Student: The target is a STAS domain-containing protein: MTEIHSHVLDPGRNRNGEDPLVPFLLGARHMPVAISARDVLRLDAHRLQILLVAQRQWQAEELPFTLSDITESFRAGLERLGLPATQFDRENAEPGPASGPENGKEALQ

The starting binder is an antibody Fv: VH: QVQLVQSGAEVKKPGASVKVSCKAFGYTFTNSVIHWVRQAPGQGLEWVGWIFMDFPWIRYAQKFQGRVTMTRDTSISTAYMELSRLRSDDTAVYYCARILPRRFGTLGSWGQGTMVTVSS VL: DIQMTQSPSSVSASVGDRVTIACQASQYIENELNWYQQRPGKAPQLLIYAASTLHSGVPSRFSGSGSGTDFTLTINSLQPEDFATYYCQQGYRGSLTFGGGTKLEIK

In silico complex, binder last:
């Protein structure tokens, strides 16, 4: 079955240990990643910081970093923590063939 | 033994389009990335772009943005590159190449190349 | 874009010689540097990836070294089949770039 370095965020942070998001991201270096927020109940600052660092790293390497299934609760968490509700939308848009004006290196299929 | 087989040579007039195919053989085509690289006669290698076979993830080199379209048909394990509004400096051999597993930027297998000649 | 500069652009050598080809990146690329061999009329073939790892089936007379911005390919005891053009390529960013190539010719 296909593995595109997919990960589903846990509902909340594990109180007793490391966030499984970290070893996932380390193992997925140099490959596109797809992350789903479908199980997230409330966005916490710790995971947000990990996601922000990853977004910058993947952008610097010019590789897709996709965050999907973003709920209104997740977006409210972004705003509560001082970020735009759309923080992850632009970099998470499905790339595809360009059919309009040039907007940079990324193209939609 | 070649695992990527490309379509045959093409001769085109300026302003036309060309679509080159690249058929992959083997059961590891999923999770695969195909890069397209071209080489003008007597010149070096120039990256054109890449397409991810299992996801609609695509990137084109800035030079080709707006003229190149990459597609795939996973049911026949084939990637395509279409270049439009051809001009004489698009004359080149066009290669498809498959990455090494989990090494996005390393081109482990190459097709035999497709010569595209653009002349009036 | 990350610029890749190869030197020399060509070199003449004899069978049995040692040849060293240099490649320089315009910015830090860790060890994400690949080397390809292209024989006349053929597609390129991967020789070395991750700066120093030989691809499967590549003879041990080929070696690579370097990290960061400065890399080398060394060919020990040249064989007749080694007369070809060699390209370095950065794989650090998804928008790949190649060096200009080094043509290795028989003297």
């Amino acid at each position: 079955m296909t593995e595109i370095h997919s990960h589903v965020l846990d509902p909340g942070r594990n109180r007793n240990g490391e966030d499984p998001l970290v070893p996932f991201l380390l193992g997925a270096r140099h490959m596109p990643v797809a992350i789903s927020a479908r199980d997230v109940l409330r966005l916490d600052a710790h995971r947000l910081q990990i996601l922000l660092v990853a977004q910058r790293q993947w952008q610097a390497e010019e590789l897709p970093f996709t965050l999907s299934d973003i709920t209104e609760s997740f977006r409210a968490g972004l705003e509560r923590l001082g970020l735009p509700a759309t923080q992850f939308d632009r970099e998470n848009a499905e790339p595809g063939p360009a059919s309009g004006p040039e907007n940079g290196k990324e193209a939609l299929q | 033994q070649v695992q990527l087989v490309q379509s045959g040579a093409e001769v085109k007039k300026p302003g036309a389009s060309v679509k080159v195919s690249c058929k992959a053989f083997g059961y590891t085509f999923t999770n695969s990335v195909i890069h397209w690289v071209r080489q003008a006669p007597g010149q070096g290698l120039e990256w054109v772009g890449w397409i991810f076979m299992d996801f609609p993830w695509i990137r084109y080199a800035q030079k080709f943005q707006g003229r190149v379209t990459m597609t795939r048909d996973t049911s026949i394990s084939t990637a395509y590159m279409e270049l439009s509004r051809l001009r004489s400096d698009d004359t080149a051999v066009y290669y498809c190449a498959r990455i090494l597993p989990r090494r996005f930027g390393t081109l482990g297998s190459w097709g035999q190349g497709t010569m595209v000649t653009v002349s009036s | 874009d990350i610029q890749m500069t190869q030197s020399p652009s060509s070199v003449s050598a004899s069978v049995g010689d040692r040849v060293t080809i240099a490649c320089q990146a315009s910015q830090y690329i860790e060890n994400e540097l690949n080397w390809y061999q292209q024989r006349p009329g053929k597609a390129p073939q991967l020789l070395i990836y991750a700066a120093s790892t030989l691809h499967s089936g590549v003879p041990s007379r080929f070696s690579g070294s370097g990290s960061g911005t400065d890399f080398t390919l060394t060919i020990n005891s040249l064989q007749p089949e080694d007369f070809a053009t060699y390209y370095c390529q950065q794989g650090y960013r998804g928008s790949l770039t190649f060096g200009g190539g080094t043509k290795l010719e028989i003297k």

Where do they meet?

Tutor: Mainly at target R29 to A34 and A60 to T66. The heavy chain lays aromatic rings against P32, A34, L63 and P64, while light CDR-L3 meets the acidic E61 and E62. All structures here are models, and the binding effects are computed from them rather than measured. Antibody residues are marked heavy or light, the rest are the target's, and numbering is sequential along each chain.

Student: What does heavy R102->W do?

Tutor: This CDR-H3 arginine hydrogen-bonds to the backbone of G27. Computed binding goes down. The variant cannot be placed reliably, so losing that bond or adding bulk is only a possible cause.

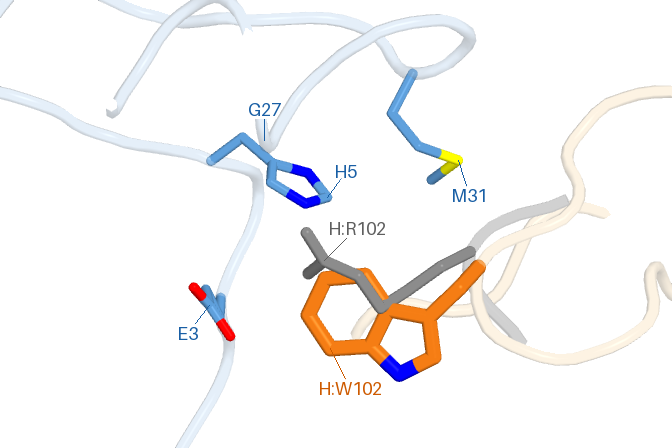
Heavy R102->W laid onto the earlier pose, with the old side chain gray, the new one orange, and target E3, H5, G27 and M31 blue. Only one of the repeated predictions is pictured each time, with dashes for its possible hydrogen bonds; a bond that most other predictions lack is treated as absent in the text.

Student: And light R93->K?

Tutor: In CDR-L3, the arginine bonds to the A60 backbone, lies against E61 and E62, and forms a salt bridge with E62. Lysine is predicted to bind better and joins the baseline. It gives up the A60 bond but keeps the rest in a shifted pose, so a slimmer positive group may suit this acidic spot.

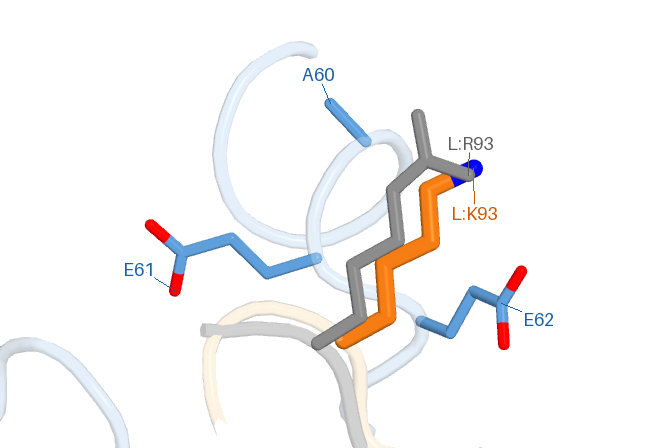
Light R93->K with target A60, E61 and E62.

Student: What about heavy P101->S?

Tutor: This CDR-H3 proline has no consistent target contact. Computed binding goes down sharply. No dependable pose emerges, but proline restricts the backbone and may be shaping this version of the loop.

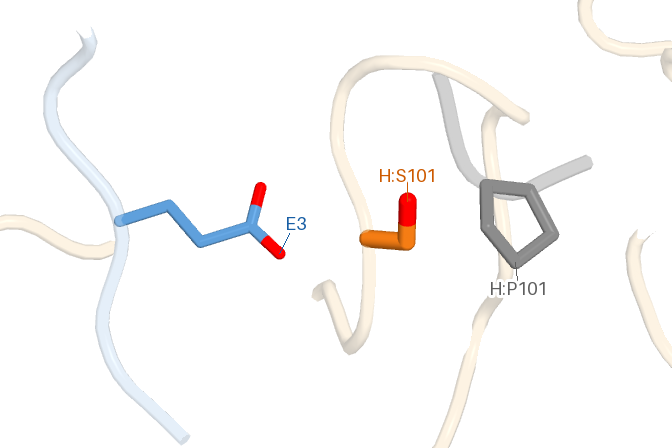
Heavy P101->S with target E3.

Student: How does light S95->P fare?

Tutor: The serine hydrogen-bonds to E62 through both backbone and side chain. The mutation is predicted to weaken binding greatly. Its placement is uncertain, but proline has neither a backbone NH nor a hydroxyl, so it probably forfeits those bonds.

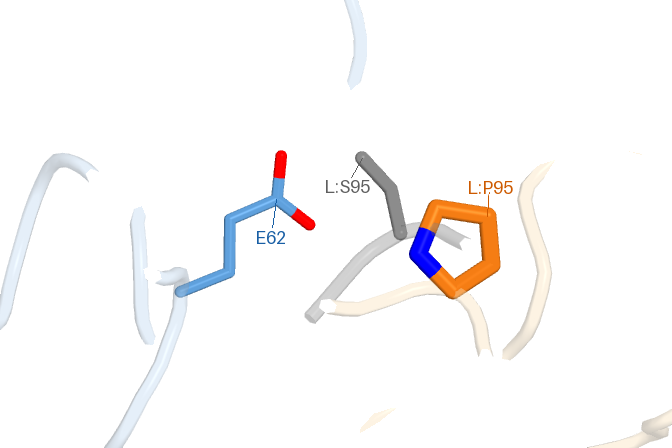
Light S95->P with target E62.

Student: What happens with heavy F55->H + P101->S + R102->G?

Tutor: In the baseline, heavy F55 touches H5, heavy R102 now touches I4, and heavy P101 has no regular partner. Computed binding goes up, and all three are kept. Heavy H55 meets I4, heavy S101 grazes E3, and the heavy G102 backbone bonds to E3.

As the pose shifts, heavy F52 and W57 gain I4, heavy W57 leaves V33 and A34, and heavy I99 trades M31 for E3. A more flexible loop may accommodate the target's N-terminus. No single mutation can take the credit, and the serine's effect seems to depend on its neighbours.

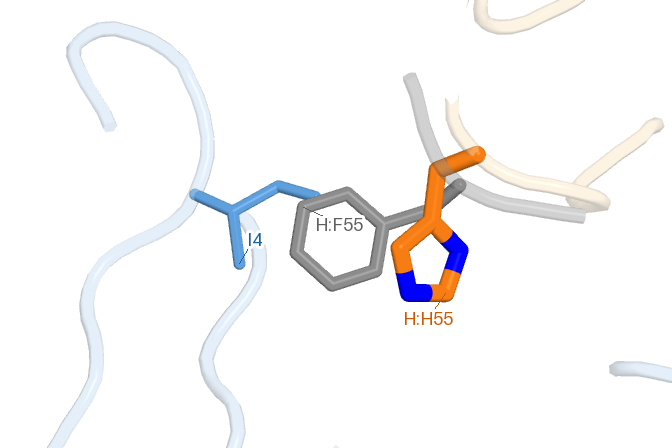
Heavy F55->H with target I4, the old binder laid onto the new pose.

Student: And light E32->L?

Tutor: This CDR-L1 glutamate rests against H30 and hydrogen-bonds to it. Leucine is predicted to strengthen binding and enters the baseline. It keeps the H30 packing, perhaps at less cost than burying a charge. Elsewhere, heavy N31 reaches I4, the backbone bond to E3 passes from heavy G102 to heavy V33, and light Y92 loses a bond to Q57.

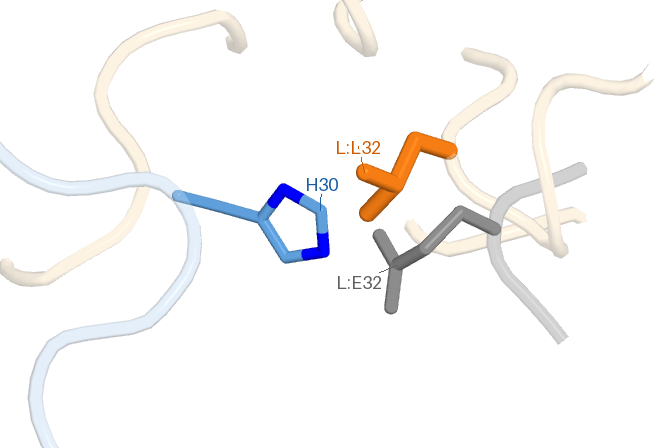
Light E32->L with target H30.

Student: What does heavy R59->E do?

Tutor: The CDR-H2 arginine lies against E62. This variant is predicted to bind worse. The new glutamate sits close to E62, making repulsion a likely cause, and the shifted pose also loses a salt bridge between heavy R98 and E3.

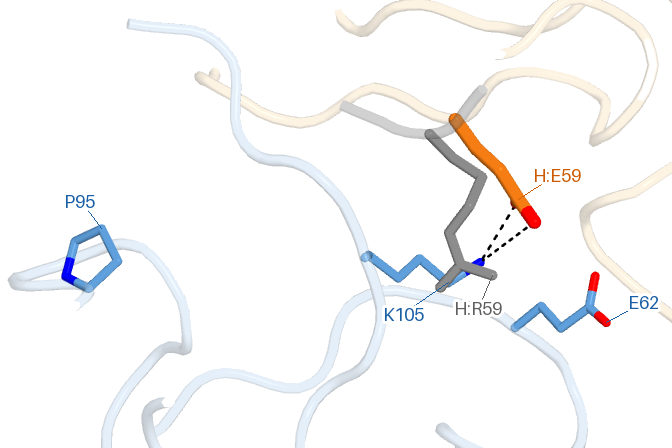
Heavy R59->E with target E62, P95 and K105.

Student: How about heavy F104->Y + light K93->N?

Tutor: Heavy F104 covers P32 and L63, while light K93 touches E61 and pairs with the charge of E62. Computed binding goes down steeply, and there is no trustworthy pose. A hydroxyl on a hydrophobic patch, the lost positive charge, or both could be responsible.

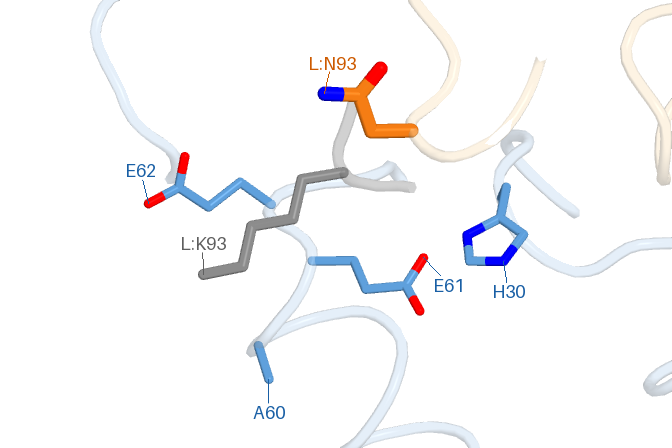
Light K93->N with target H30, A60, E61 and E62.

Student: And heavy I51->L?

Tutor: This CDR-H2 isoleucine touches L108. Computed binding is about level, so the baseline stays. Leucine holds no lasting contact and the pose rearranges, suggesting that the L108 contact is dispensable or compensated elsewhere.

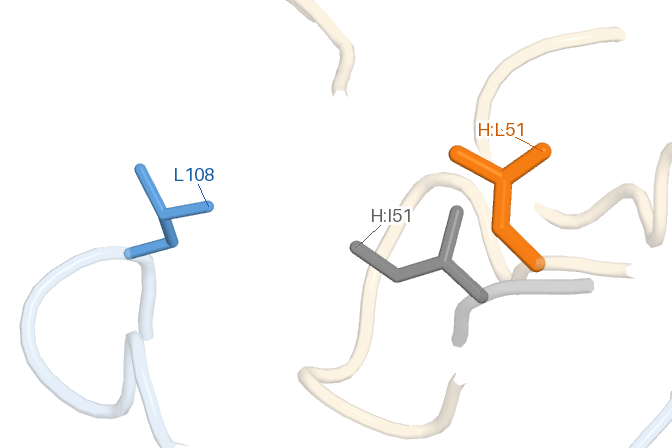
Heavy I51->L with target L108.

Student: What about heavy G102->L?

Tutor: The glycine only brushes M31. Leucine is predicted to weaken binding. It contacts T2, E3 and P32, but the pose moves, separating heavy N31 from I4 and breaking the heavy V33 bond to E3. As with tryptophan here, bulk may disrupt more than it adds.

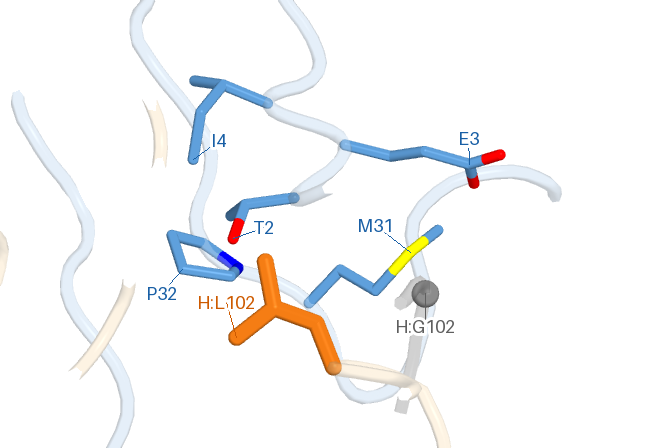
Heavy G102->L with target T2, E3, I4, M31 and P32.

Student: What comes of heavy S101->Q + light Y92->L?

Tutor: Heavy S101 now touches M1, and light Y92 touches H30. Computed binding hardly moves, and the baseline is unchanged. The glutamine skims T2 and the leucine meets E61, while light K93 loses its E61 contact and E62 salt bridge. Gains and losses may cancel.

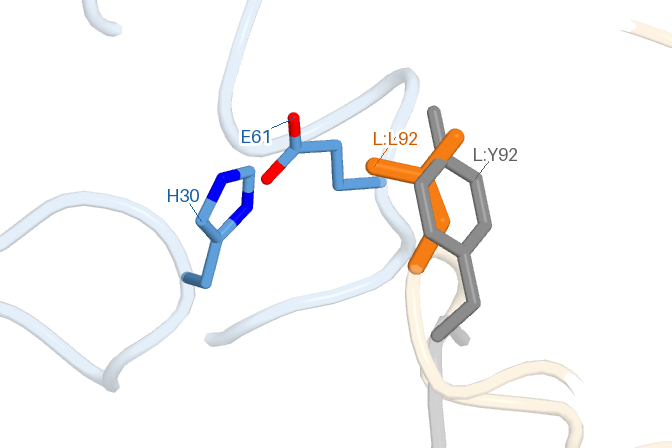
Light Y92->L with target H30 and E61.

Student: And heavy R59->A + R103->K?

Tutor: Heavy R59 rests on E62, and heavy R103 just reaches M31. The pair is predicted to bind about as well as the baseline and is not kept. Alanine has no stable contact, and lysine still grazes M31. This suggests that the trouble with heavy R59->E is more the added acid than the missing arginine.

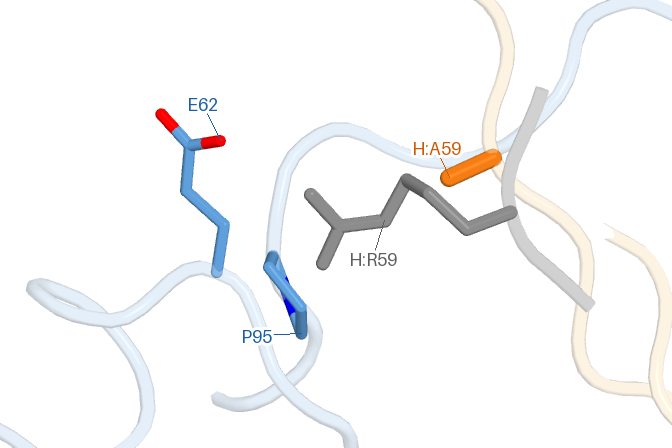
Heavy R59->A with target E62 and P95.

Student: What does light G94->P do?

Tutor: The glycine's backbone hydrogen-bonds to that of E61. With proline, computed binding goes down. Its ring touches E62 and L63, but the backbone bond is gone, and packing apparently cannot replace it.

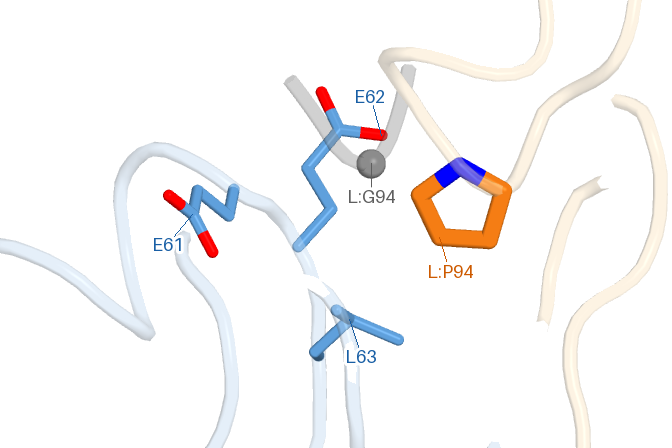
Light G94->P with target E61, E62 and L63.

Student: How about heavy F52->I + light Y92->L?

Tutor: Heavy F52 in CDR-H2 sits against I4 and P32, and light Y92 against H30. The variant is predicted to bind better and becomes the baseline. Isoleucine keeps both partners, and leucine turns to E61. In the shifted pose, heavy N31 leaves I4 to bond with the M1 backbone, heavy V33 swaps its E3 bond for packing, and heavy R98 loses its E3 salt bridge. The smaller isoleucine may let the target's N-terminus settle differently, but neither mutation appears alone.

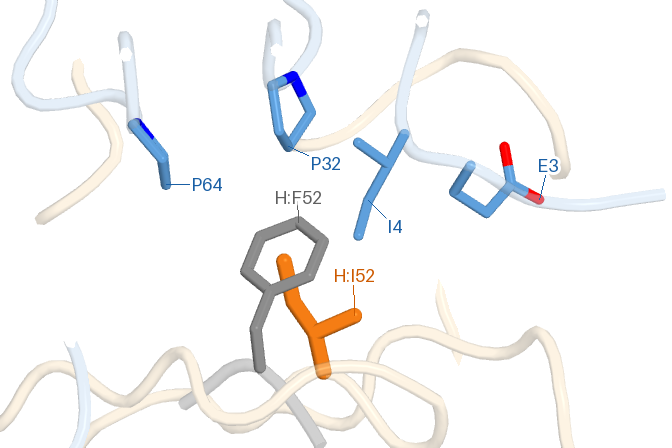
Heavy F52->I with target E3, I4, P32 and P64.

Student: And heavy I99->A?

Tutor: This CDR-H3 isoleucine leans on E3. Shortening it is predicted to weaken binding. Alanine falls out of contact, the pose shifts, and heavy N31 loses its M1 bond, so the larger side chain probably supports the target's N-terminus.

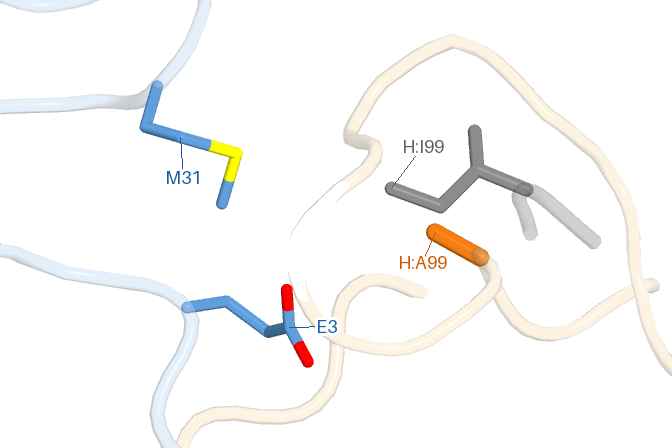
Heavy I99->A with target E3 and M31.

Student: What about heavy H55->F + heavy S101->P + light K93->R?

Tutor: Heavy H55 touches I4, heavy S101 hydrogen-bonds to E3, and light K93 lies along E61 and E62. With the starting residues restored, computed binding goes down. Phenylalanine keeps I4, proline only grazes E3, and arginine contacts just E62. Heavy G102 also loses its E3 bond as the pose moves. Those lost bonds may matter, though the three effects cannot be separated.

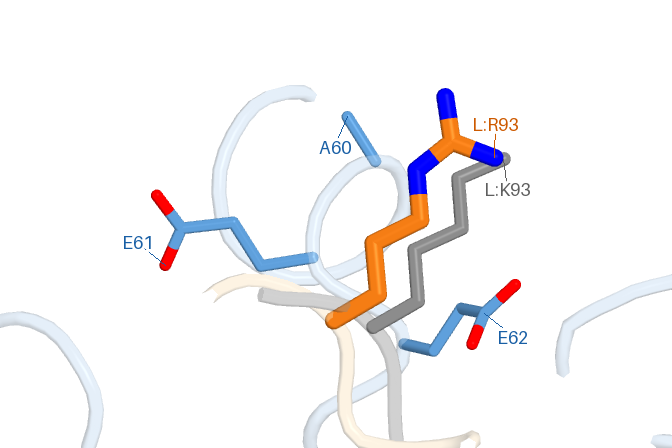
Light K93->R with target A60, E61 and E62.

Student: Which design comes out best overall?

Tutor: It carries heavy F52->I + F55->H + P101->S + R102->G and light E32->L + Y92->L + R93->K: VH: QVQLVQSGAEVKKPGASVKVSCKAFGYTFTNSVIHWVRQAPGQGLEWVGWIIMDHPWIRYAQKFQGRVTMTRDTSISTAYMELSRLRSDDTAVYYCARILSGRFGTLGSWGQGTMVTVSS VL: DIQMTQSPSSVSASVGDRVTIACQASQYIENLLNWYQQRPGKAPQLLIYAASTLHSGVPSRFSGSGSGTDFTLTINSLQPEDFATYYCQQGLKGSLTFGGGTKLEIK

It is predicted to bind far better than the start, and its interface is modelled with confidence.

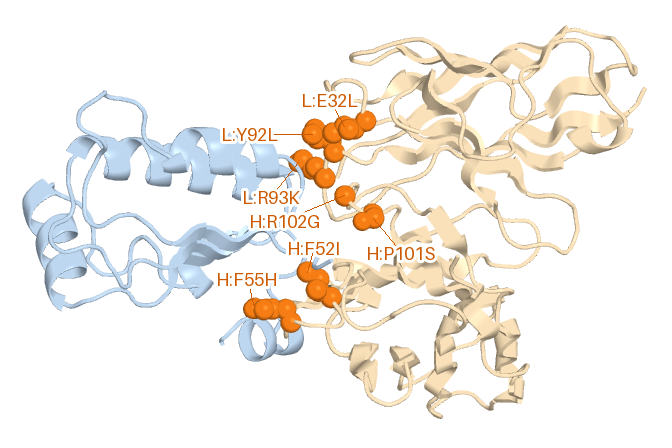
The final complex, with the target pale blue, the binder pale orange and the side chains that differ from the start as orange spheres.

Student: So what does this target want from a binder?

Tutor: The predictions favor a hydrophobic centre, with heavy W50, I52, W57 and F104 covering I4, P32, L63 and P64. Beside it, they favor holding the target's N-terminus: heavy N31 and D54 bond to M1 and T2, and heavy H55 touches I4. E3 is served by a substantial aliphatic side chain at heavy 99 and by hydrogen bonds from the small heavy S101 and G102.

On the light chain, they favor leucine at 32 against H30, lysine at 93 beside the acidic pair, and glycine and serine at 94 and 95 bonding to E61 and E62. Light L92 against E61 is favored together with heavy I52.

They disfavor proline at light 94 or 95, an acid at heavy 59, a bulky hydrophobic residue at heavy 102, alanine at heavy 99, and heavy Y104 paired with light N93. Serine at heavy 101 is disfavored when introduced alone, and favored in combination with heavy H55 and G102.